# Designing a minibinder for ribosomal protein uL13

The target is large ribosomal subunit protein uL13 from Chloroflexota.

Target sequence: MINKLKHYSIKEKNNSEKWVLIDAEGETLGRLASKIAMILMGKNKPSYIPNDITGDFVILINSSKIKVTGKKYSDKEYITHTTRPGSTKVRTFANLIEKKPEYIITKAVKGMLPKNKLSAKMLKRLKIYSGNNHPHQAQLENKSKEVKSDN

Starting binder, the first baseline: GAEQAAEDARFAARMKARIRAQLEKEIEALGDPDSDEAEDSKAYIAMVPTDDDDEDMVEILIVLGRILFPGISKEDIEELERIAERARRAAQ

The two are predicted to dock like this:
């Protein structure tokens, strides 16, 4: 019957939401994006329920310091005469990471999430910061201890 | 005009397919599916736009093309750059 499953689902959902801090320094893009996607989906939890949001919030710091494999590709610069609009453009992957780390990581994670309506909500739980400071310290101090049992 | 925009869209769609295929080819060639390079290549595939009307599609394709060079030719990368420039000028 539904009342037993409904009660467990409500309590686990309210009590299981955590904030996870991940330091991007030294991580490769692929491993990092995979790890974030798993956490956002909640697949790393025993309470995982498909088609429901059971994942955690992710705080990613030092996002501009991710490693890319194939260093020669990340350092290689391509200069074309036909696309020079009067200013020098640096077109390496490393420069794009430095300028738009949130964009690159978000696109990689988005592509690893299921193609459904929940993915946009999962992506909103990903908070990306280029430096080591972030405004979510209170949430890291285990906000899940503040149980919403009185609802 | 409109004919150029249609030609640009068709070229970008073809490049999207070629870039995905090249990434899959390079993953197959690595031989170790658990390596950091294989994982990064999977992330690059994930970045390939799923919608042809994603406003960032051409910029992402340029980035991926440069990573894949010479598997994606310099001429094709340059054409994507021209398409991006035409789109920026049209938005002004």
């Amino acid at each position: 019957m539904i009342n037993k499953l409904k009660h467990y689902s409500i309590k686990e959902k309210n009590n299981s939401e955590k904030w996870v801090l991940i330091d991007a320094e030294g991580e490769t893009l692929g491993r990092l994006a995979s790890k974030i996607a798993m956490i956002l989906m909640g697949k790393n939890k025993p309470s995982y329920i498909p088609n429901d949001i059971t994942g955690d919030f992710v705080i990613l710091i030092n996002s501009s310091k991710i490693k890319v494999t194939g260093k020669k590709y990340s350092d290689k610069e391509y200069i074309t005469h036909t696309t020079r609009p009067g200013s020098t453009k640096v077109r390496t992957f490393a420069n794009l990471i430095e300028k738009k780390p949130e964009y690159i990581i978000t696109k990689a994670v988005k592509g690893m999430l299921p193609k459904n309506k929940l993915s946009a909500k999962m992506l909103k739980r990903l908070k990306i910061y280029s430096g080591n400071n972030h405004p979510h310290q209170a949430q890291l101090e285990n906000k899940s201890k503040e149980v919403k049992s009185d609802n | 005009g409109a004919e150029q925009a249609a030609e640009d869209a068709r070229f970008a769609a073809r490049m999207k397919a070629r870039i995905r295929a090249q990434l899959e080819k390079e993953i197959e060639a690595l031989g170790d599916p658990d390596s950091d390079e294989a994982e990064d290549s999977k992330a690059y595939i994930a970045m390939v736009p799923t919608d042809d009307d994603d406003e960032d599609m051409v910029e992402i394709l340029i980035v991926l093309g440069r990573i894949l060079f010479p598997g994606i030719s310099k001429e094709d990368i340059e054409e994507l750059e021209r398409i991006a420039e035409r789109a920026r000028r049209a938005a002004q």

All structures and binding effects described here are computed predictions, not measurements.

## Design 1: Ala12Val + Glu39Arg

Is the Ala12Val + Glu39Arg variant a stronger binder than the baseline?

Result: Yes, it is predicted to be stronger, and it becomes the baseline. Binder position 12, in helix 1, has no lasting target contact with either side chain. In helix 2, Glu39 lies against target Gly30 and Arg31; Arg39 keeps Gly30 but puts a positive charge near Arg31, normally a liability. Binder Asp34 also loses its backbone hydrogen bond to Arg31. New contacts may compensate, including binder Asp40 with target Thr28 and binder Ile60 with target Leu96, but neither substitution can be credited alone.

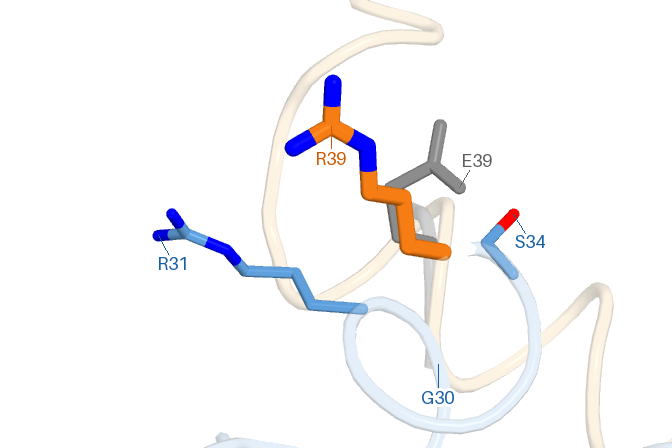
Glu39Arg, with the old side chain gray, the new one orange, and target Gly30, Arg31 and Ser34 blue. The close-ups each come from a single predicted structure, whose polar contacts are dashed; a bond that most other predictions lack is treated as absent in the text.

## Design 2: Val63Pro

If you try Val63Pro in the binder, what outcome do you anticipate?

Result: A predicted decline, so Val63 stays. This helix 3 valine rests on target Thr92, Phe93 and Leu96, whereas proline misses Leu96. Lost packing or helix strain may be the cost in this particular baseline.

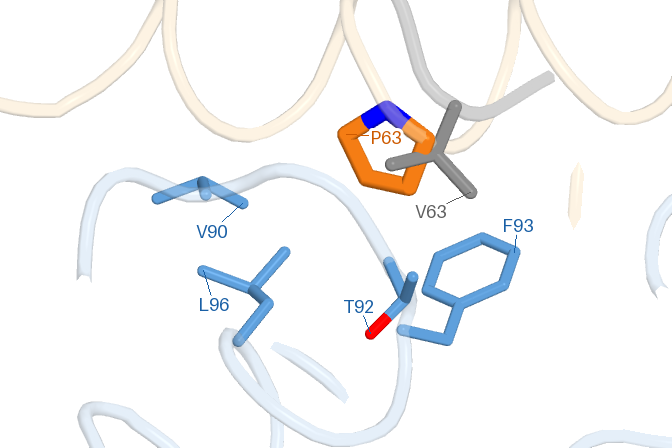
Val63Pro beside target Thr92, Phe93 and Leu96.

## Design 3: Ala43Pro

Does Ala43Pro make this a better binder?

Result: No, it is predicted to be far worse and is dropped. Binder Ala43 sits against target Leu29, and the variant has no reliable placement on the target. Proline lacks a backbone amide hydrogen and probably distorts helix 2 where it meets the target.

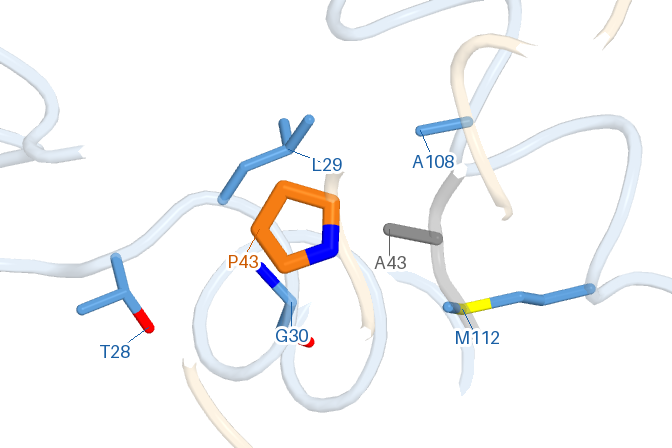
Ala43Pro, overlaid on the baseline pose, near target Leu29, Gly30 and Ala108.

## Design 4: Val63Ser

Does Val63Ser affect how the binder binds the target?

Result: It seems to: predicted binding weakens greatly, and the baseline stands. Valine's contacts with target Thr92, Phe93 and Leu96 give way to an uncertain complex. A small, polar serine probably covers this largely hydrophobic patch poorly.

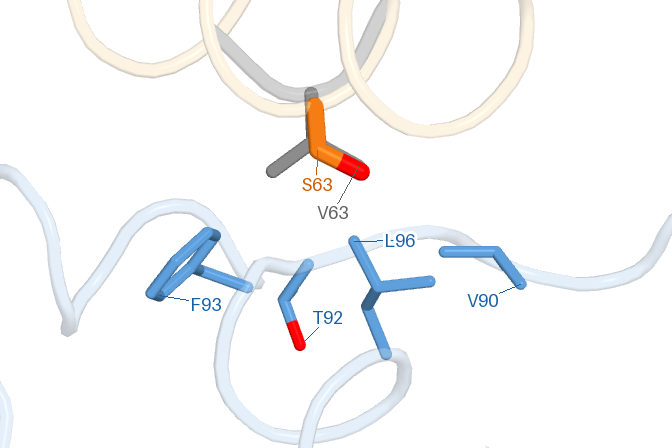
Val63Ser, overlaid on the baseline pose, near target Thr92, Phe93 and Leu96.

## Design 5: Lys42Glu + Asp54Leu

In which direction does Lys42Glu + Asp54Leu push binding?

Result: Downward, by prediction, so neither is kept. In binder helix 2, Lys42 has no stable partner and Glu42 only grazes target Met112. Loop residue Asp54 hydrogen-bonds to target Tyr103, which leucine's side chain cannot do. That loss may contribute, though the two effects cannot be separated.

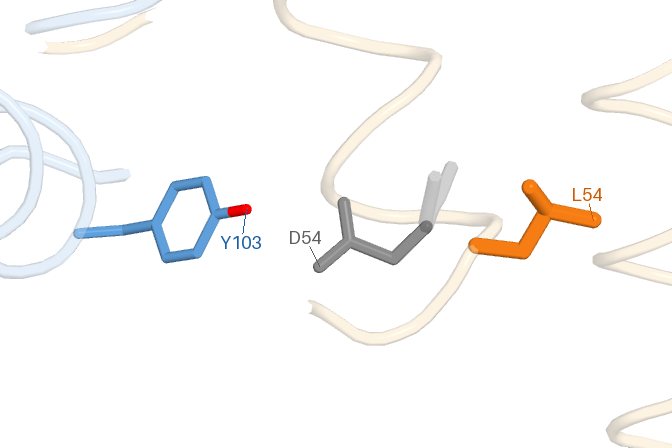
Asp54Leu beside target Tyr103.

## Design 6: Thr50Ile

Is the Thr50Ile variant a stronger binder than the baseline?

Result: Yes, stronger as modelled, and it is carried forward. Thr50, in a binder loop, brushes target Lys107, while Ile50 has no persistent contact. The benefit may be indirect: the binder shifts, its Asp52 forms a salt bridge with target Lys107, and its Asp54 and Leu64 settle against target Tyr103 and Phe93, respectively.

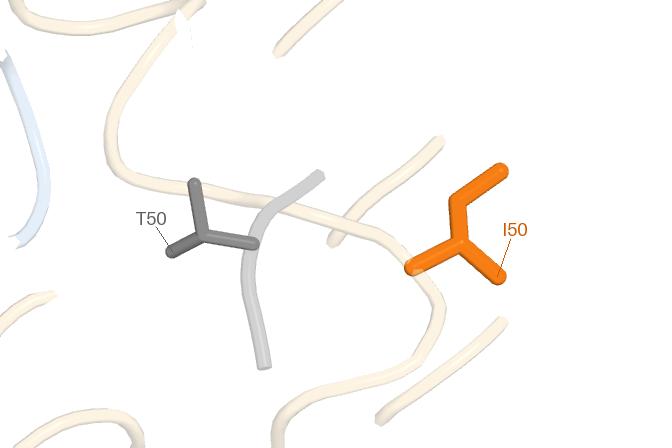
Thr50Ile, with the old binder overlaid on the new pose and no target residue near enough to draw.

## Design 7: Tyr44Gln

What would you expect from Tyr44Gln?

Result: A steep predicted decline, so Tyr44 stays. From binder helix 2, it contacts target Leu29, Tyr73 and Phe93. With glutamine no dependable binding arrangement emerges, suggesting that a smaller, polar side chain cannot replace the ring on this hydrophobic surface.

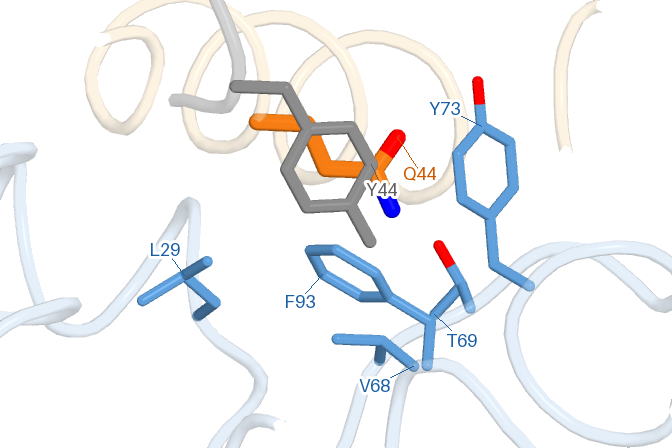
Tyr44Gln, overlaid on the baseline pose, near target Leu29, Tyr73 and Phe93.

## Design 8: Asp36Tyr + Arg66Trp

Does Asp36Tyr + Arg66Trp make this a better binder?

Result: No, a far worse one in the prediction, and both are discarded. Asp36, in binder helix 2, forms a salt bridge with target Arg31 and touches Thr69; Arg66, in helix 3, leans on target Tyr78. The variant cannot be placed reliably. Losing the charge pair or adding bulky rings could be responsible.

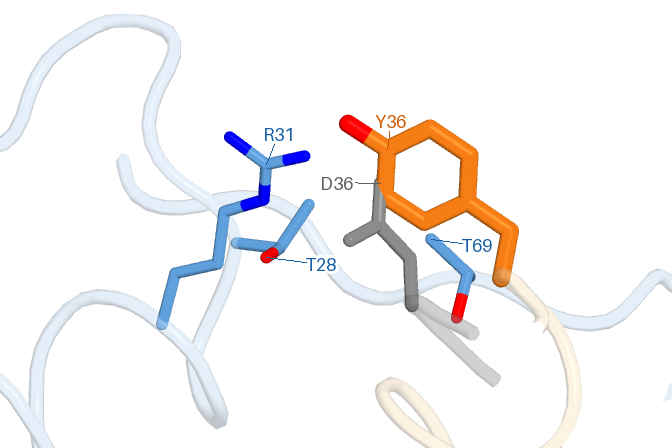
Asp36Tyr, overlaid on the baseline pose, near target Thr28, Arg31 and Thr69.

## Design 9: Pro49Gly + Val63Pro

Does Pro49Gly + Val63Pro affect binding?

Result: It seems to: predicted binding improves, and both join the baseline. At the end of binder helix 2, Pro49 has no lasting contact and Gly49 skims target Lys115. Pro63 keeps target Tyr78 and Phe93 but loses Leu96, which binder Ile60 picks up. Binder Ile50 now reaches target Lys107 and Lys110.

Val63Pro alone is unfavorable in Design 2, so context matters. Glycine may let the neighboring loop settle, but this baseline also differs by Ile50.

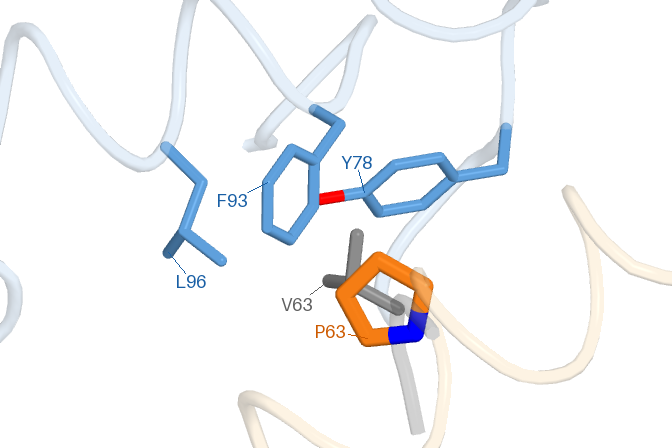
Val63Pro beside target Tyr78, Phe93 and Leu96.

## Design 10: Met47Ser

In which direction does Met47Ser push binding?

Result: Sharply downward, as computed, so Met47 stays. It extends from binder helix 2 to target Ile104 and Lys107. Serine is probably too short and polar to fill that space, and the variant finds no convincing fit.

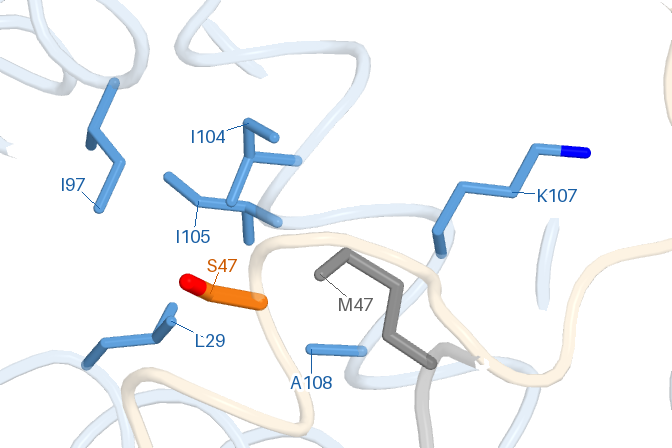
Met47Ser, overlaid on the baseline pose, near target Ile104, Lys107 and Ala108.

## Design 11: Tyr44Arg + Met57Ile

Is the Tyr44Arg + Met57Ile variant a stronger binder than the baseline?

Result: No, it is predicted to be far weaker and is set aside. Its placement is uncertain. Arginine would bring charge to target Leu29, Tyr73 and Phe93, where binder Tyr44 sits. Met57, in helix 3, touches target Lys107 and makes a backbone hydrogen bond with Tyr103, which branched isoleucine might disturb. Design 7 makes losing Tyr44 a likely cause without clearing Met57Ile.

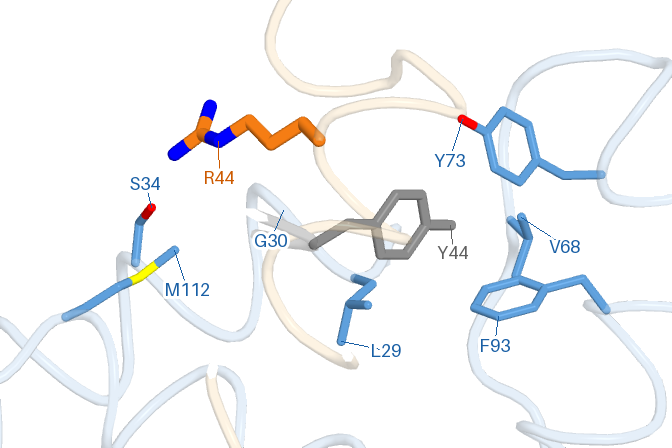
Tyr44Arg, overlaid on the baseline pose, near target Leu29, Tyr73 and Phe93.

## Design 12: Ala43Met + Phe69Val

If you try Ala43Met + Phe69Val, what do you anticipate?

Result: A large predicted decline, leaving the baseline unchanged. Met43 keeps alanine's contact with target Leu29 and adds Gly30, Ala108 and Met112, while binder loop position 69 loses a faint contact with target Lys76. The binder shifts, separating its Asp40 and Tyr44 from target Leu29 and its Met47 from target Ile104. Methionine may wedge helix 2 out of place, though its effect is not isolated.

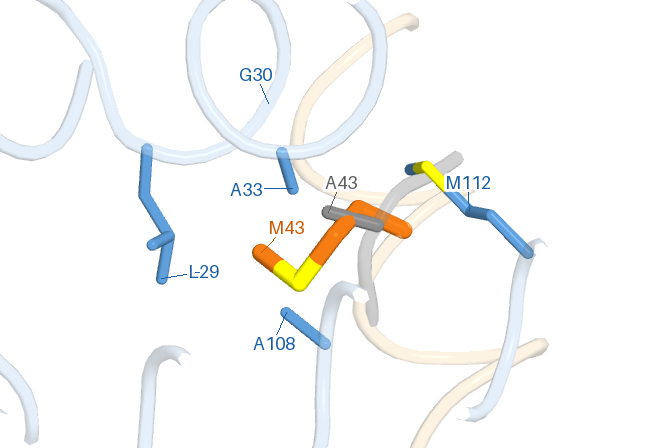
Ala43Met beside target Leu29, Gly30, Ala108 and Met112.

## Design 13: Ile50Thr

Does Ile50Thr make this a better binder?

Result: Yes, it is predicted to, and threonine returns to the baseline. Ile50 contacts target Lys107 and Lys110, and Thr50 keeps only Lys110. However, binder Asp51 gains a salt bridge with Lys110 and binder Asp52 nestles against Lys107. This reverses Design 6, suggesting that the loop's preference changes once Gly49 and Pro63 are present.

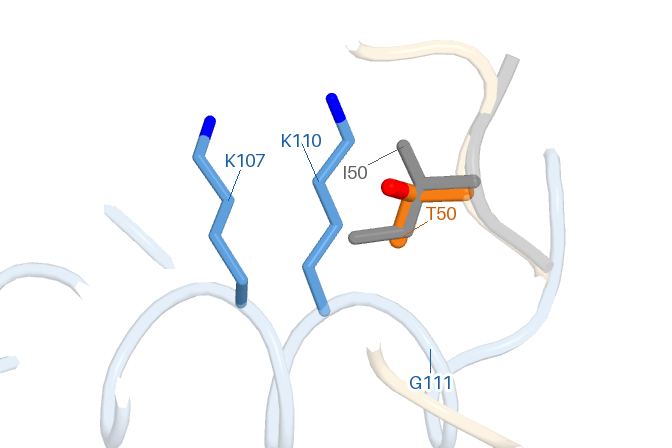
Ile50Thr beside target Lys107, Lys110 and Gly111.

## Design 14: Thr50Val + Pro63Val

Does Thr50Val + Pro63Val affect binding?

Result: It doesn't appear to in the prediction, so the baseline stands. Val50 touches target Lys110 as threonine does, and Val63 adds target Leu96. Gains and losses may cancel: binder Glu59 pairs with target Arg91, but binder Asp51 loses its salt bridge and Ile60 leaves target Phe93 and Leu96.

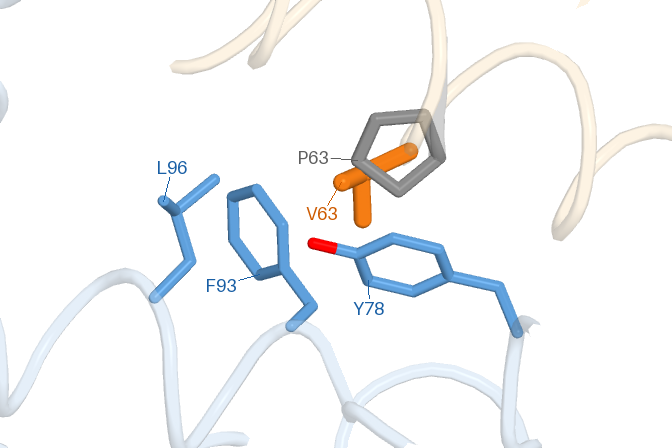
Pro63Val beside target Tyr78, Phe93 and Leu96.

## Design 15: Asp36Glu + Glu55Met

In which direction does Asp36Glu + Glu55Met push binding?

Result: Far downward, as modelled, and neither is kept. Binder Glu36 retains the salt bridge with target Arg31 and hydrogen-bonds to Thr28. Position 55, in helix 3, has no lasting contact before or after. Binder Asp54 trades target Tyr103 for Lys107, but the contacts do not explain so large a drop.

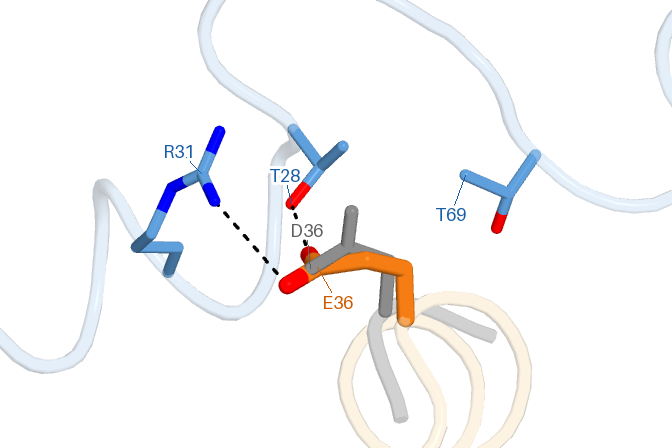
Asp36Glu beside target Thr28, Arg31 and Thr69.

## Design 16: Glu37Leu + Ile60Val

Is the Glu37Leu + Ile60Val variant a stronger binder than the baseline?

Result: No, it is computed to be much weaker and is dropped. Glu37, in binder helix 2, only grazes target Thr69 and Gly70, whereas Ile60, in helix 3, sits among target Phe93, Leu96, Tyr103 and Ile104. No trustworthy complex emerges. Valine may underfill that pocket, though Leu37 could also contribute.

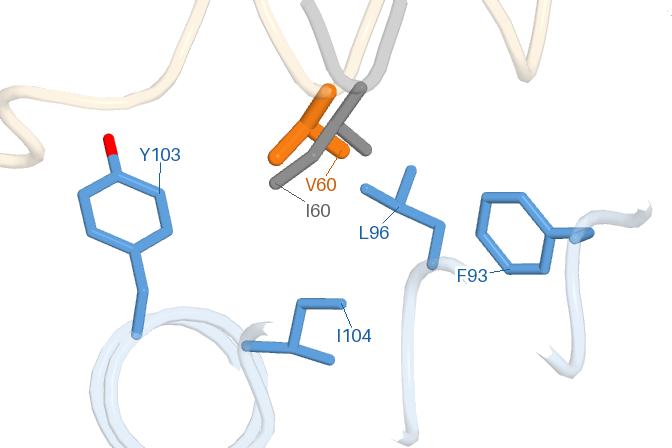
Ile60Val, overlaid on the baseline pose, near target Phe93, Leu96, Tyr103 and Ile104.

## Design 17: Asp56Gly + Pro63Gly

What would you expect from Asp56Gly + Pro63Gly?

Result: A severe predicted decline, so the baseline holds. Binder Asp56 forms a salt bridge with target Lys100 and rests on Tyr103, while binder Pro63 covers target Tyr78 and Phe93. The variant moves, leaving both glycines with only glancing contacts elsewhere, including target Met112. Glycine removes the side chains and probably loosens helix 3 too.

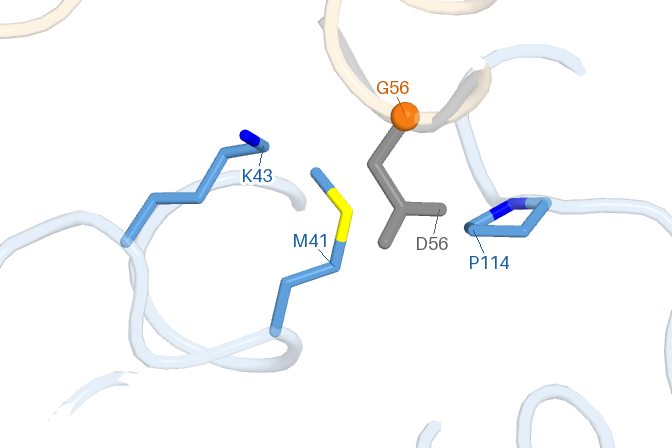
Asp56Gly, with the old binder overlaid on the new pose, near target Met41, Lys43 and Pro114.

## Design 18: Glu37Asp + Gly49Asn

Does Glu37Asp + Gly49Asn make this a better binder?

Result: No, predicted binding is about the same, and neither is adopted. Light contacts become hydrogen bonds: binder Asp37 bonds to target Thr69, and binder Asn49 makes a backbone bond with target Lys115. Losing the salt bridge from binder Asp51 to target Lys110 may offset them.

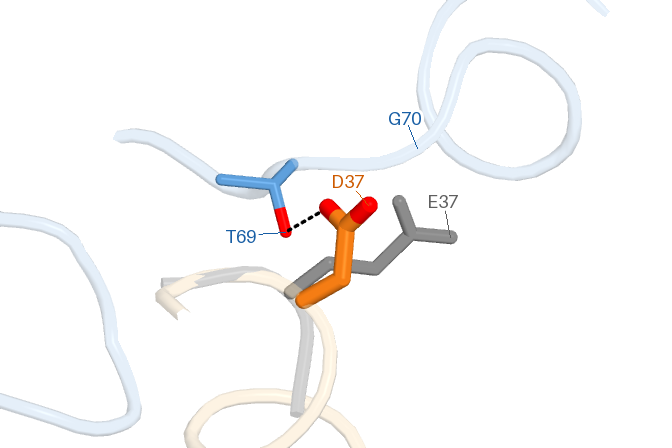
Glu37Asp beside target Thr69 and Gly70.

## The final design

Design 13 is the best overall. It carries Ala12Val + Glu39Arg + Pro49Gly + Val63Pro and is predicted to bind far better than the starting binder.

Final sequence: GAEQAAEDARFVARMKARIRAQLEKEIEALGDPDSDEARDSKAYIAMVGTDDDDEDMVEILIPLGRILFPGISKEDIEELERIAERARRAAQ

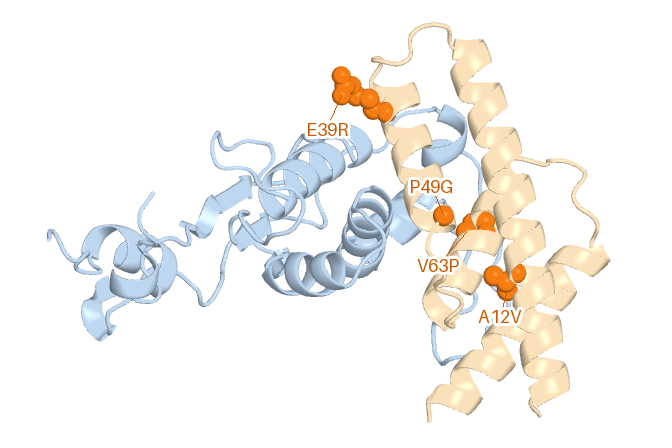
The final complex, with the target pale blue, the binder pale orange and side chains that differ from the start as orange spheres.

## What this target wants from a binder

In binder helix 2, the predictions favor small Ala43 against target Leu29, aromatic Tyr44 against target Leu29, Tyr73 and Phe93, and long, hydrophobic Met47 against target Ile104 and Lys107. Single substitutions support all three. Binder Asp40, never varied, hydrogen-bonds to the target backbone at Leu29, Gly30 and Thr69.

In helix 3, they favor nonpolar side chains around target Phe93: isoleucine at 60, tested only in a pair, and valine or proline at 63, depending on context. Acidic binder residues complete the modelled interface, with Asp36 facing target Arg31, Asp51 and Asp52 facing target Lys110 and Lys107, and Asp56 and Glu59 facing target Lys100.

The predictions argue against proline at binder position 43 and the polar replacements tried at 44, 47 and 63. Paired substitutions also caution against bulk at 43 and glycines in helix 3. Preserving the central packing is favored over simply adding contacts.